Side-chain changes in a nanobody against a GIY-YIG domain-containing protein

The target, a GIY-YIG domain-containing protein or one domain of it: MNSKDLKIYGFKVWTPLDEQMIRSLPPEHGVYVMRLNRVFGRLKGESDILYVGSTDDLRQRIVNNYWRGRGGRTTKRIHNYLFKRNYLSQVEVSWVVCQSPKNLEAKILERYENEHHELPPWNRQK

The starting nanobody: QVQLQESGGGLVQPGGSLRLSCAASGTTISGRAMGWYRQAPGKERELVASILGRDLTLYAESVEGRFTISRDNVKNTLYLQMNSLKPEDTAMYYCRDFKSGSWGQGTQVTVSS

Here is the predicted structure of the unmutated complex.
């Protein structure tokens, strides 16, 4: 499962993590996906998908949580990838506004895990 | 090659102010995404302020309202104005250019009474 396969869910526009992206993020319910600028190996096959997440506020999650480092263990880990490990310039984000973001996130992650036999690398397994 | 050099650190009393400078060479800093980080003894390096594009600034919650990031495109220099300094602001401060990933060498800020 690559970022191209997510078009059917509405993930059609991929934006660098920059000023334009921050200005475009709505304070709405949605699902967001982070991708790397290259494909990488999985247990089965390959993917460019780094992370799939859902939120009640897309702007709050990406700007206030991930960029500003506010939140729990998962938030800090992704913040560290972006800003300590310097993935910021190698990552793009896409999002969809939807009313049931947890359901869409779960559907995407289930298909990803069925194909690759693992979650995306920035998603934690239990 | 992007090169960054911090200056302006020092010893200051609680409640005091300092302005850090980061002189850049090898690129113009106008419009670039840049940030200030700090590393306290025994802690991990943390992002405290970011500047993107012309005027978008973002701050860590711990410094918001007290620190101000800015740049002078003529001098090709990034600044961090630090006001109302607290002992917990004691750290080595680094500037960074996010595109190149380049770091400066750091400047020490010590807040002690």
């Amino acid at each position: 499962m690559n970022s191209k396969d997510l078009k059917i869910y509405g993930f059609k526009v991929w934006t660098p993590l920059d000023e334009q992206m921050i200005r475009s993020l709505p304070p709405e319910h949605g699902v967001y996906v982070m991708r790397l600028n290259r494909v990488f190996g999985r247990l089965k096959g390959e993917s460019d998908i780094l992370y799939v997440g859902s939120t009640d506020d897309l702007r709050q999650r990406i700007v206030n949580n991930y960029w500003r480092g506010r939140g729990g263990r998962t938030t800090k880990r992704i913040h560290n990838y972006l800003f300590k490990r310097n993935y910021l310039s190698q990552v793009e984000v896409s999002w969809v506004v939807c009313q049931s973001p947890k359901n869409l996130e779960a559907k995407i992650l289930e298909r990803y895990e069925n194909e690759h036999h693992e979650l995306p690398p920035w998603n934690r397994q239990k | 090659q992007v090169q960054l050099q911090e200056s302006g650190g020092g010893l200051v009393q609680p409640g005091g102010s300092l302005r850090l400078s980061c002189a850049a060479s090898g690129t113009t800093i106008s419009g670039r995404a840049m940030g200030w980080y700090r590393q306290a003894p025994g802690k991990e390096r943390e992002l405290v302020a970011s500047i993107l594009g012309r005027d978008l600034t973002l701050y860590a919650e711990s410094v918001e309202g007290r620190f101000t990031i800015s740049r002078d495109n003529v001098k090709n220099t990034l600044y961090l104005q630090m006001n109302s300094l607290k002992p917990e602001d004691t750290a080595m401060y680094y500037c960074r250019d996010f595109k190149s990933g380049s770091w400066g060498q750091g400047t020490q800020v010590t807040v002690s009474s």

The site is mostly helical. It includes the target's Glu19, Ile22 and Arg23, its Val63, Trp67 and Arg68, and its His79, Phe83, Lys84 and Leu88, with Asp18 and Asn86 on loops. The nanobody meets it with CDR2, CDR3 and part of its framework. Residues are numbered sequentially along each chain, not by an antibody scheme.

All structures and binding outcomes here come from a model's predictions, and none has been measured. Each mutant carries a change in the nanobody and is compared with the baseline, the best design up to that point.

G101N alters a CDR3 glycine that only grazes the target's Asn86. Predicted affinity falls. The new asparagine rests against Asn86, so the contacts do not explain the decline, and Gly101 stays.

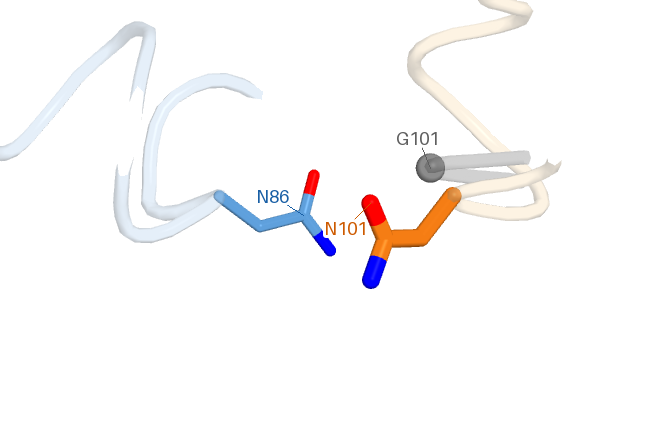
G101N beside the target's Asn86, with the old residue in gray, the new side chain in orange and the target in blue. Here and below, any dashes link polar atoms that lie close in one sampled model; the discussion ignores those that don't recur across predictions.

D55Y replaces a CDR2 aspartate that forms a salt bridge with the target's Arg23 but also lies near the like charge of its Glu19. The mutant is far less likely to bind, by the model, which cannot place it reliably on the target. A bulky aromatic ring may not suit this part of the loop. Asp55 stays.

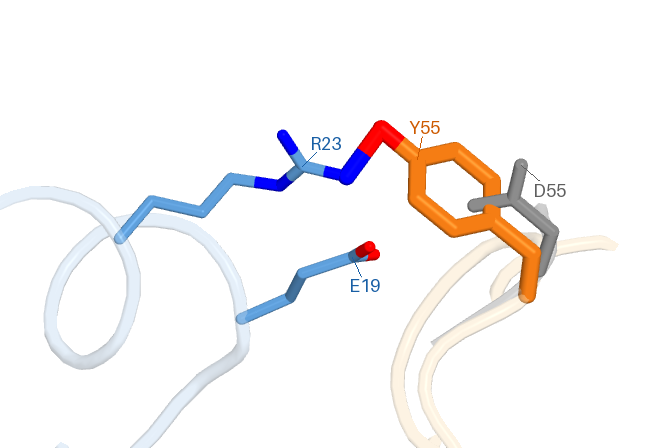
D55Y with the target's Glu19 and Arg23.

L58V shortens a CDR2 leucine that lies against the target's Val63 and Trp67. Predicted affinity is much lower, and no dependable complex emerges. Valine is also hydrophobic, but it branches closer to the backbone and probably cannot fill the same space. The baseline is unchanged.

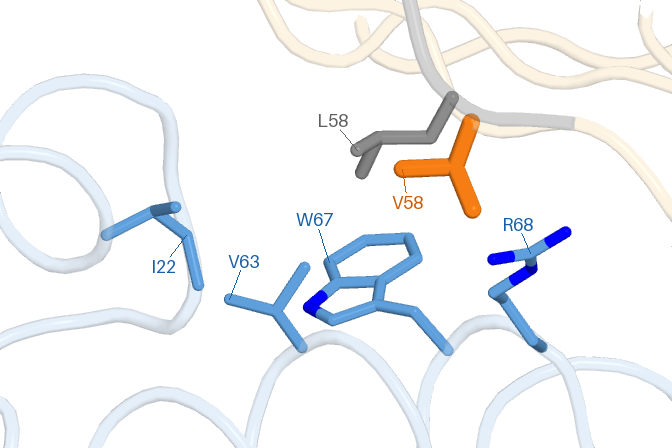
L58V with the target's Ile22, Val63, Trp67 and Arg68.

F98E swaps out a CDR3 phenylalanine that contacts the target's Phe83 and Leu88. This is expected to hurt badly, and the binding geometry becomes uncertain. The likely cause is that a carboxylate, which is costly to strip of water, now faces a nonpolar patch. Phe98 is kept.

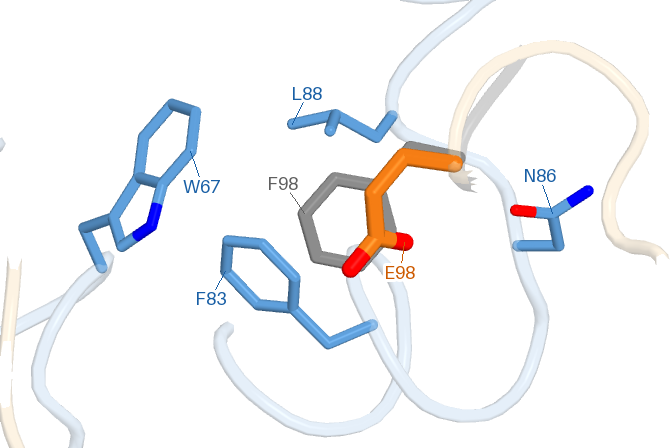
F98E overlaid on the baseline's pose, with the target's Trp67, Phe83, Asn86 and Leu88.

L58W puts a large aromatic ring where the leucine meets the target's Val63 and Trp67. The modelled interaction gets much weaker, with no trustworthy placement. Since a smaller and a larger hydrophobic residue both fare poorly, shape seems to matter here as well as hydrophobicity. Leu58 remains.

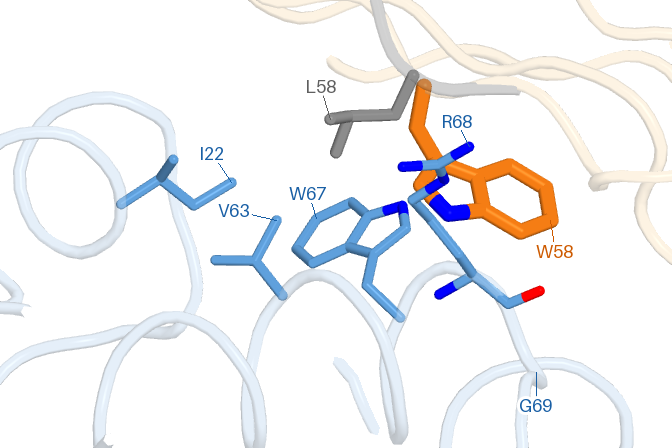
L58W overlaid on the baseline's pose, with the target's Ile22, Val63, Trp67, Arg68 and Gly69.

A33I enlarges a CDR1 alanine that has no consistent contact with the target. Predicted affinity rises. The isoleucine reaches the target's Asp18, Trp67 and Leu88, and elsewhere the nanobody's Glu44 settles against the target's Lys84. The longer nonpolar side chain probably fills space that alanine leaves empty. This mutant becomes the baseline.

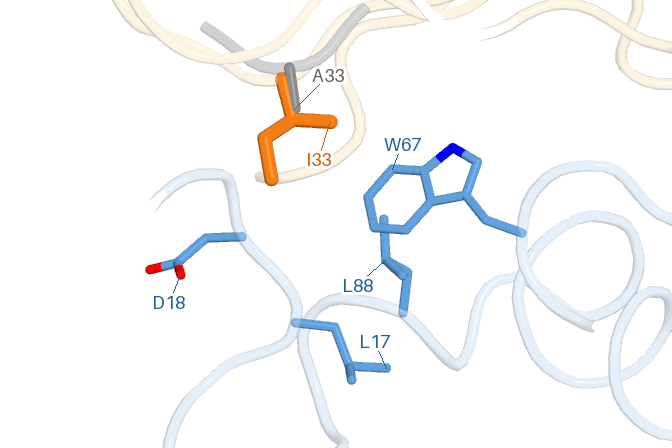
A33I with the target's Leu17, Asp18, Trp67 and Leu88.

R54N replaces a CDR2 arginine that just brushes the target's Glu19. Predicted affinity drops sharply, and the model finds no convincing arrangement. So light a contact hardly explains the size of the effect, though the positive charge may help near an acidic residue. Arg54 is retained.

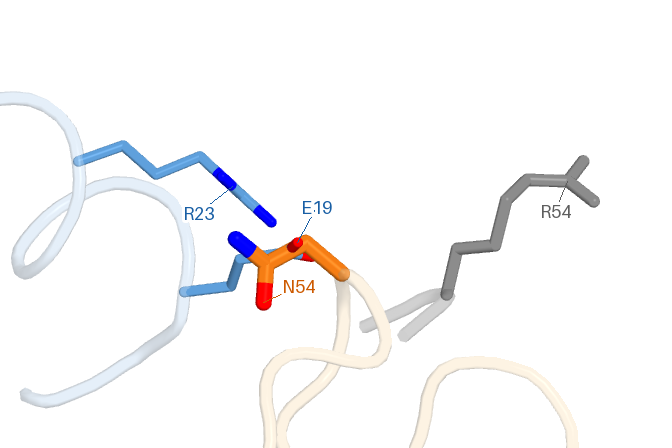
R54N overlaid on the baseline's pose, with the target's Glu19 and Arg23.

L52N makes a polar residue of a CDR2 leucine that nestles against the target's Asp18, Glu19 and Trp67. By the model, binding is much less likely, and the nanobody's position is unresolved. Asparagine is close to leucine in size, which suggests that the loss of nonpolar surface against the tryptophan is to blame. Leu52 stays.

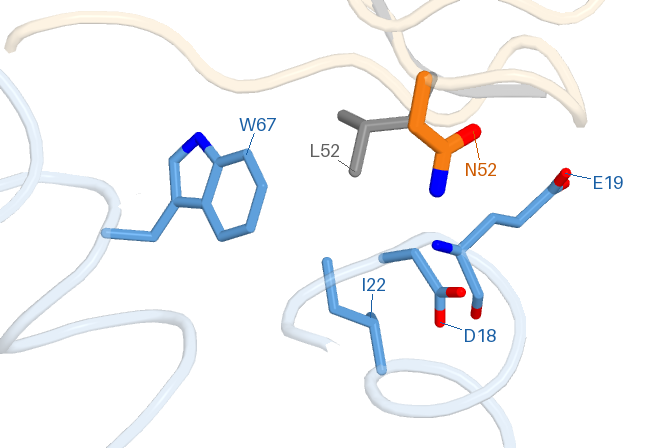
L52N overlaid on the baseline's pose, with the target's Asp18, Glu19, Ile22 and Trp67.

D55G removes the side chain that pairs with the target's Arg23 and sits close to its Glu19. The modelled interaction gets stronger. The backbones of the nanobody's Gly55 and Leu56 now both hydrogen-bond to Glu19, and its Arg54 lies against that residue too. Glycine probably relieves the charge repulsion and lets the loop settle closer, outweighing the lost salt bridge. Tyrosine also removed the charge, so small size or backbone freedom appears necessary as well. The baseline now carries A33I+D55G.

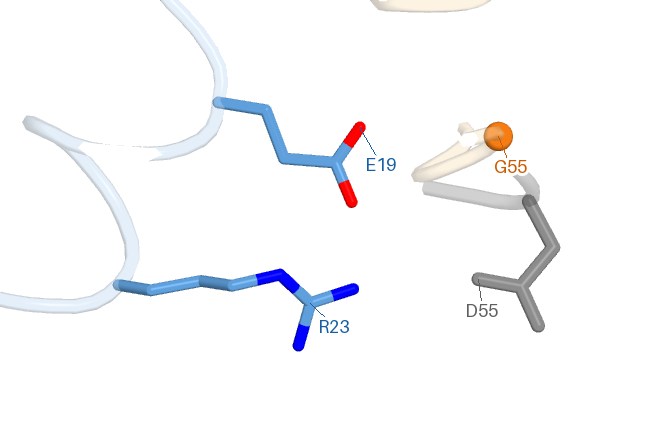
D55G with the target's Glu19 and Arg23.

L52G deletes the leucine side chain that touches the target's Asp18, Glu19 and Trp67. Predicted affinity is far lower, and the complex cannot be modelled with confidence. Like asparagine, glycine presumably leaves the tryptophan without a hydrophobic partner on this side. The change is dropped.

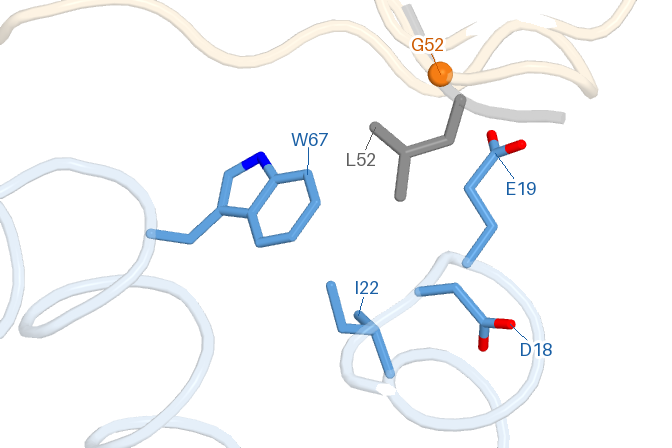
L52G with the target's Asp18, Glu19, Ile22 and Trp67.

I33G strips away the CDR1 side chain that reaches the target's Asp18, Trp67 and Leu88. The change is expected to hurt. Glycine makes no lasting contact, and a baseline hydrogen bond from the backbone of the nanobody's Phe98 to the target's Asn86 also disappears. The gap left by alanine has probably reopened, so Ile33 stays.

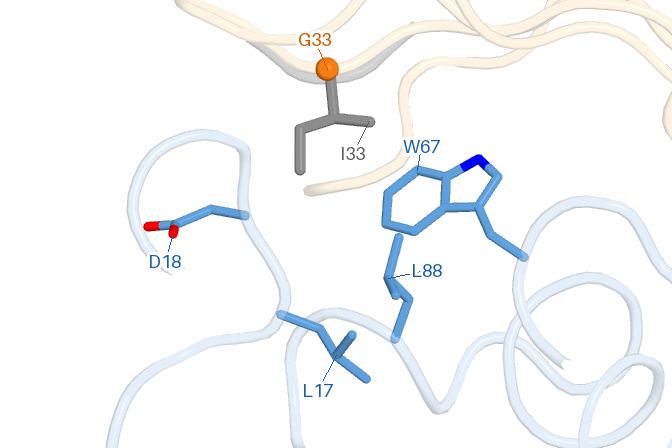
I33G with the target's Leu17, Asp18, Trp67 and Leu88.

R96Q changes a CDR3 arginine that hydrogen-bonds to the backbone of the target's Phe83 and leans on its Asn86. Predicted affinity is lower. Glutamine forms a hydrogen bond with Asn86 but none with Phe83. The nanobody's Ser50 also loses its packing against the target's Trp67, and its Phe98 loses the bond to Asn86. Arginine's longer reach may help seat the whole interface, and it is kept.

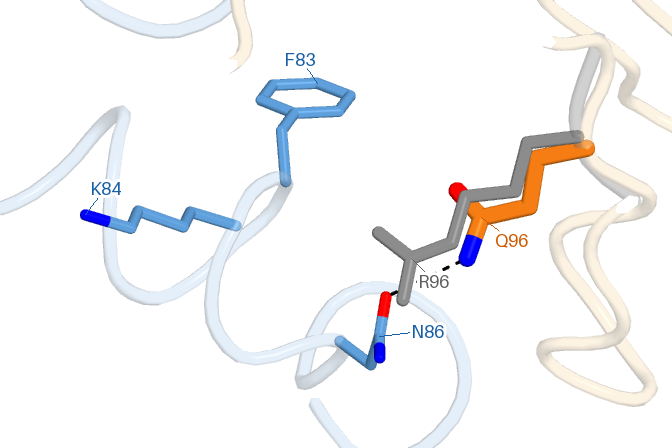
R96Q with the target's Phe83, Lys84 and Asn86.

L58P introduces proline in place of the leucine beside the target's Val63 and Trp67. The model finds this mutant far less likely to bind and gives it no reliable position. Proline lacks leucine's reach and, having no backbone NH, may also distort the strand. The baseline holds.

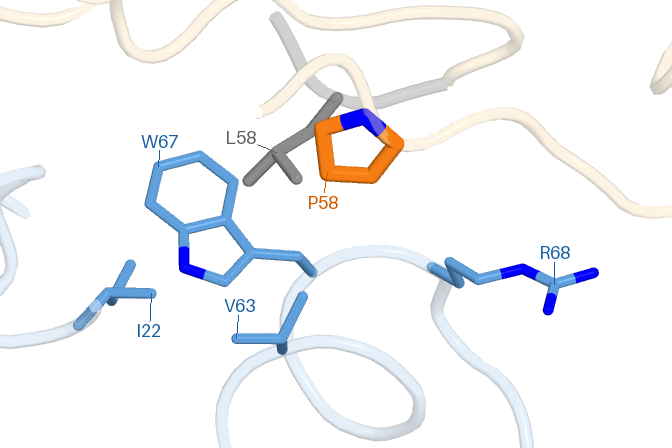
L58P with the target's Ile22, Val63, Trp67 and Arg68.

I33M trades the branched side chain touching the target's Asp18, Trp67 and Leu88 for a flexible, unbranched one. Predicted affinity is about the same. Methionine keeps only the Asp18 contact, and the bond from the nanobody's Phe98 to the target's Asn86 is lost. Nonpolar bulk at this position may therefore matter more than the exact partners it touches. With no clear gain, Ile33 remains.

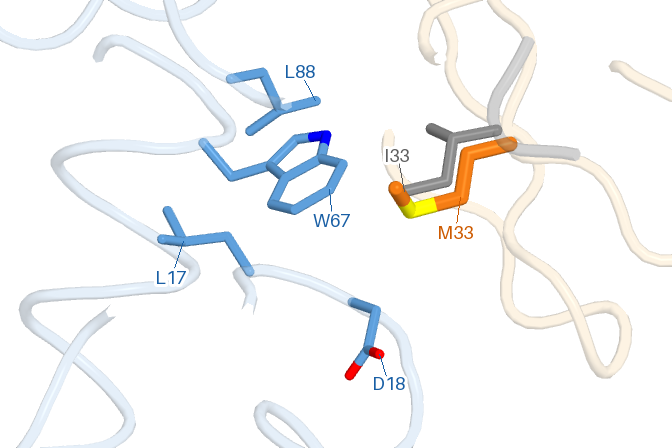
I33M with the target's Leu17, Asp18, Trp67 and Leu88.

L52N comes up again, now on the baseline containing Gly55, and replaces the same leucine against the target's Asp18, Glu19 and Trp67. Once more the modelled interaction is much weaker and the placement uncertain. The added backbone bonds nearby apparently cannot make up for the hydrophobic contact, and Leu52 is kept.

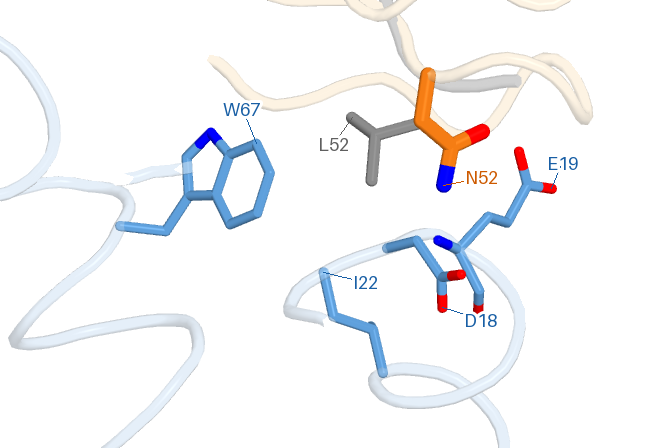
L52N overlaid on the baseline's pose, with the target's Asp18, Glu19, Ile22 and Trp67.

G101D adds an acidic side chain to the glycine at the edge of the target's Asn86. Predicted affinity hardly moves. The aspartate lies against Asn86 and hydrogen-bonds to it, while the nanobody's Tyr37 loses its packing against the target's Phe83. The gain and loss may cancel. Gly101 stays.

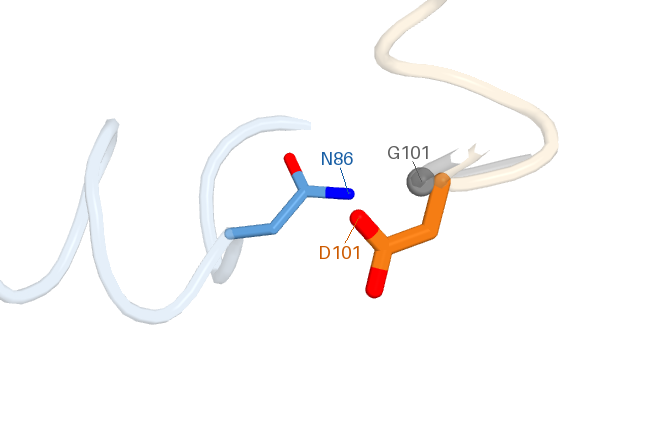
G101D with the target's Asn86.

G53Q lengthens a CDR2 glycine that is only in passing contact with the target's Glu19. By the model, the mutant is about as likely to bind as the baseline. Glutamine touches the target's Asp18 and forms hydrogen bonds with Glu19, both through its own backbone and to the target's. Such bonds may do little more than replace bonds to water, and the change is not carried forward.

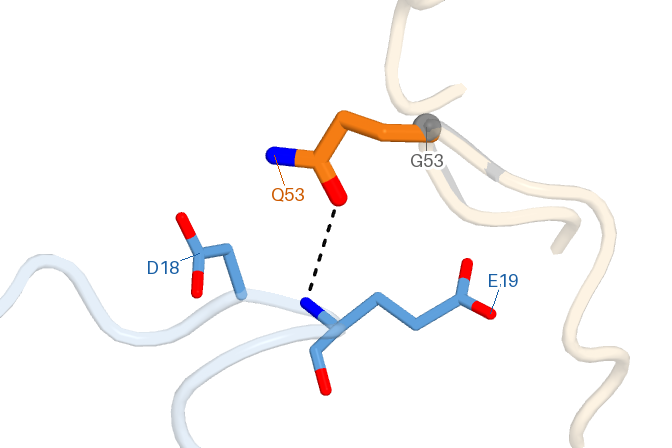
G53Q with the target's Asp18 and Glu19.

S100G removes the side chain of a CDR3 serine that has no regular contact with the target. The modelled interaction gets weaker. Glycine makes no such contact either, so the interface offers no explanation, though a floppier loop is one possibility. Ser100 is retained.

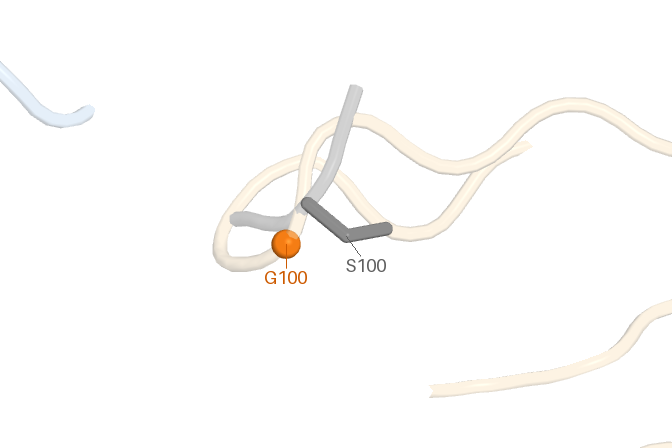
S100G, with no target residue close enough to be drawn.

The best design overall is A33I+D55G. Its predicted affinity is much higher than that of the starting nanobody, and its interface is modelled with confidence.

Its sequence: QVQLQESGGGLVQPGGSLRLSCAASGTTISGRIMGWYRQAPGKERELVASILGRGLTLYAESVEGRFTISRDNVKNTLYLQMNSLKPEDTAMYYCRDFKSGSWGQGTQVTVSS

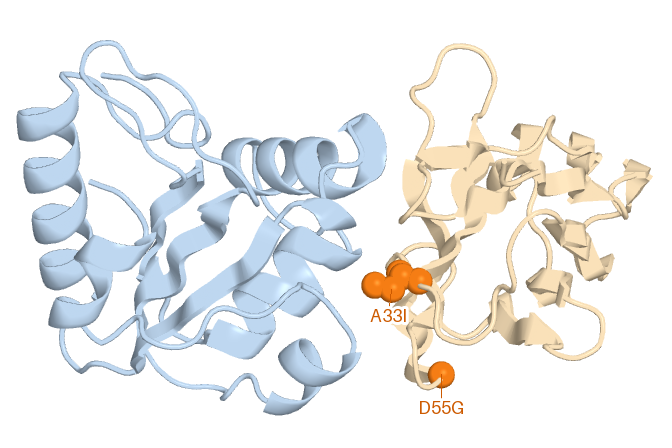
The whole final complex, with the target in pale blue, the nanobody in pale orange and the changed positions 33 and 55 as orange spheres.

The predictions favor a binder that surrounds the target's Trp67 with well-fitted nonpolar side chains: leucine at nanobody positions 52 and 58, and isoleucine or methionine at 33. They also favor Phe98 against the target's Phe83 and Leu88, with Arg96 reaching the backbone of Phe83. Near the target's Glu19, they prefer arginine at 54 and glycine at 55, an arrangement in which the CDR2 backbone supplies the hydrogen bonds.

Other nanobody contacts persist but were never varied, so their importance is untested. Tyr37 and Leu47 meet the target's Phe83, Ser50 bonds to its Trp67, and Glu44 and Glu64 form salt bridges with its Lys84 and Arg68.

The model disfavors a polar residue or glycine at 52, a different size or shape at 58, a charge at 98, an aromatic ring at 55 and very small residues at 33. Shorter neutral replacements for either arginine, and glycine at 100, are also expected to hurt. Extra polar contacts from 53 and 101 bring no predicted gain, so the changes this target appears to reward are filling nonpolar space and giving the CDR2 backbone room to approach Glu19.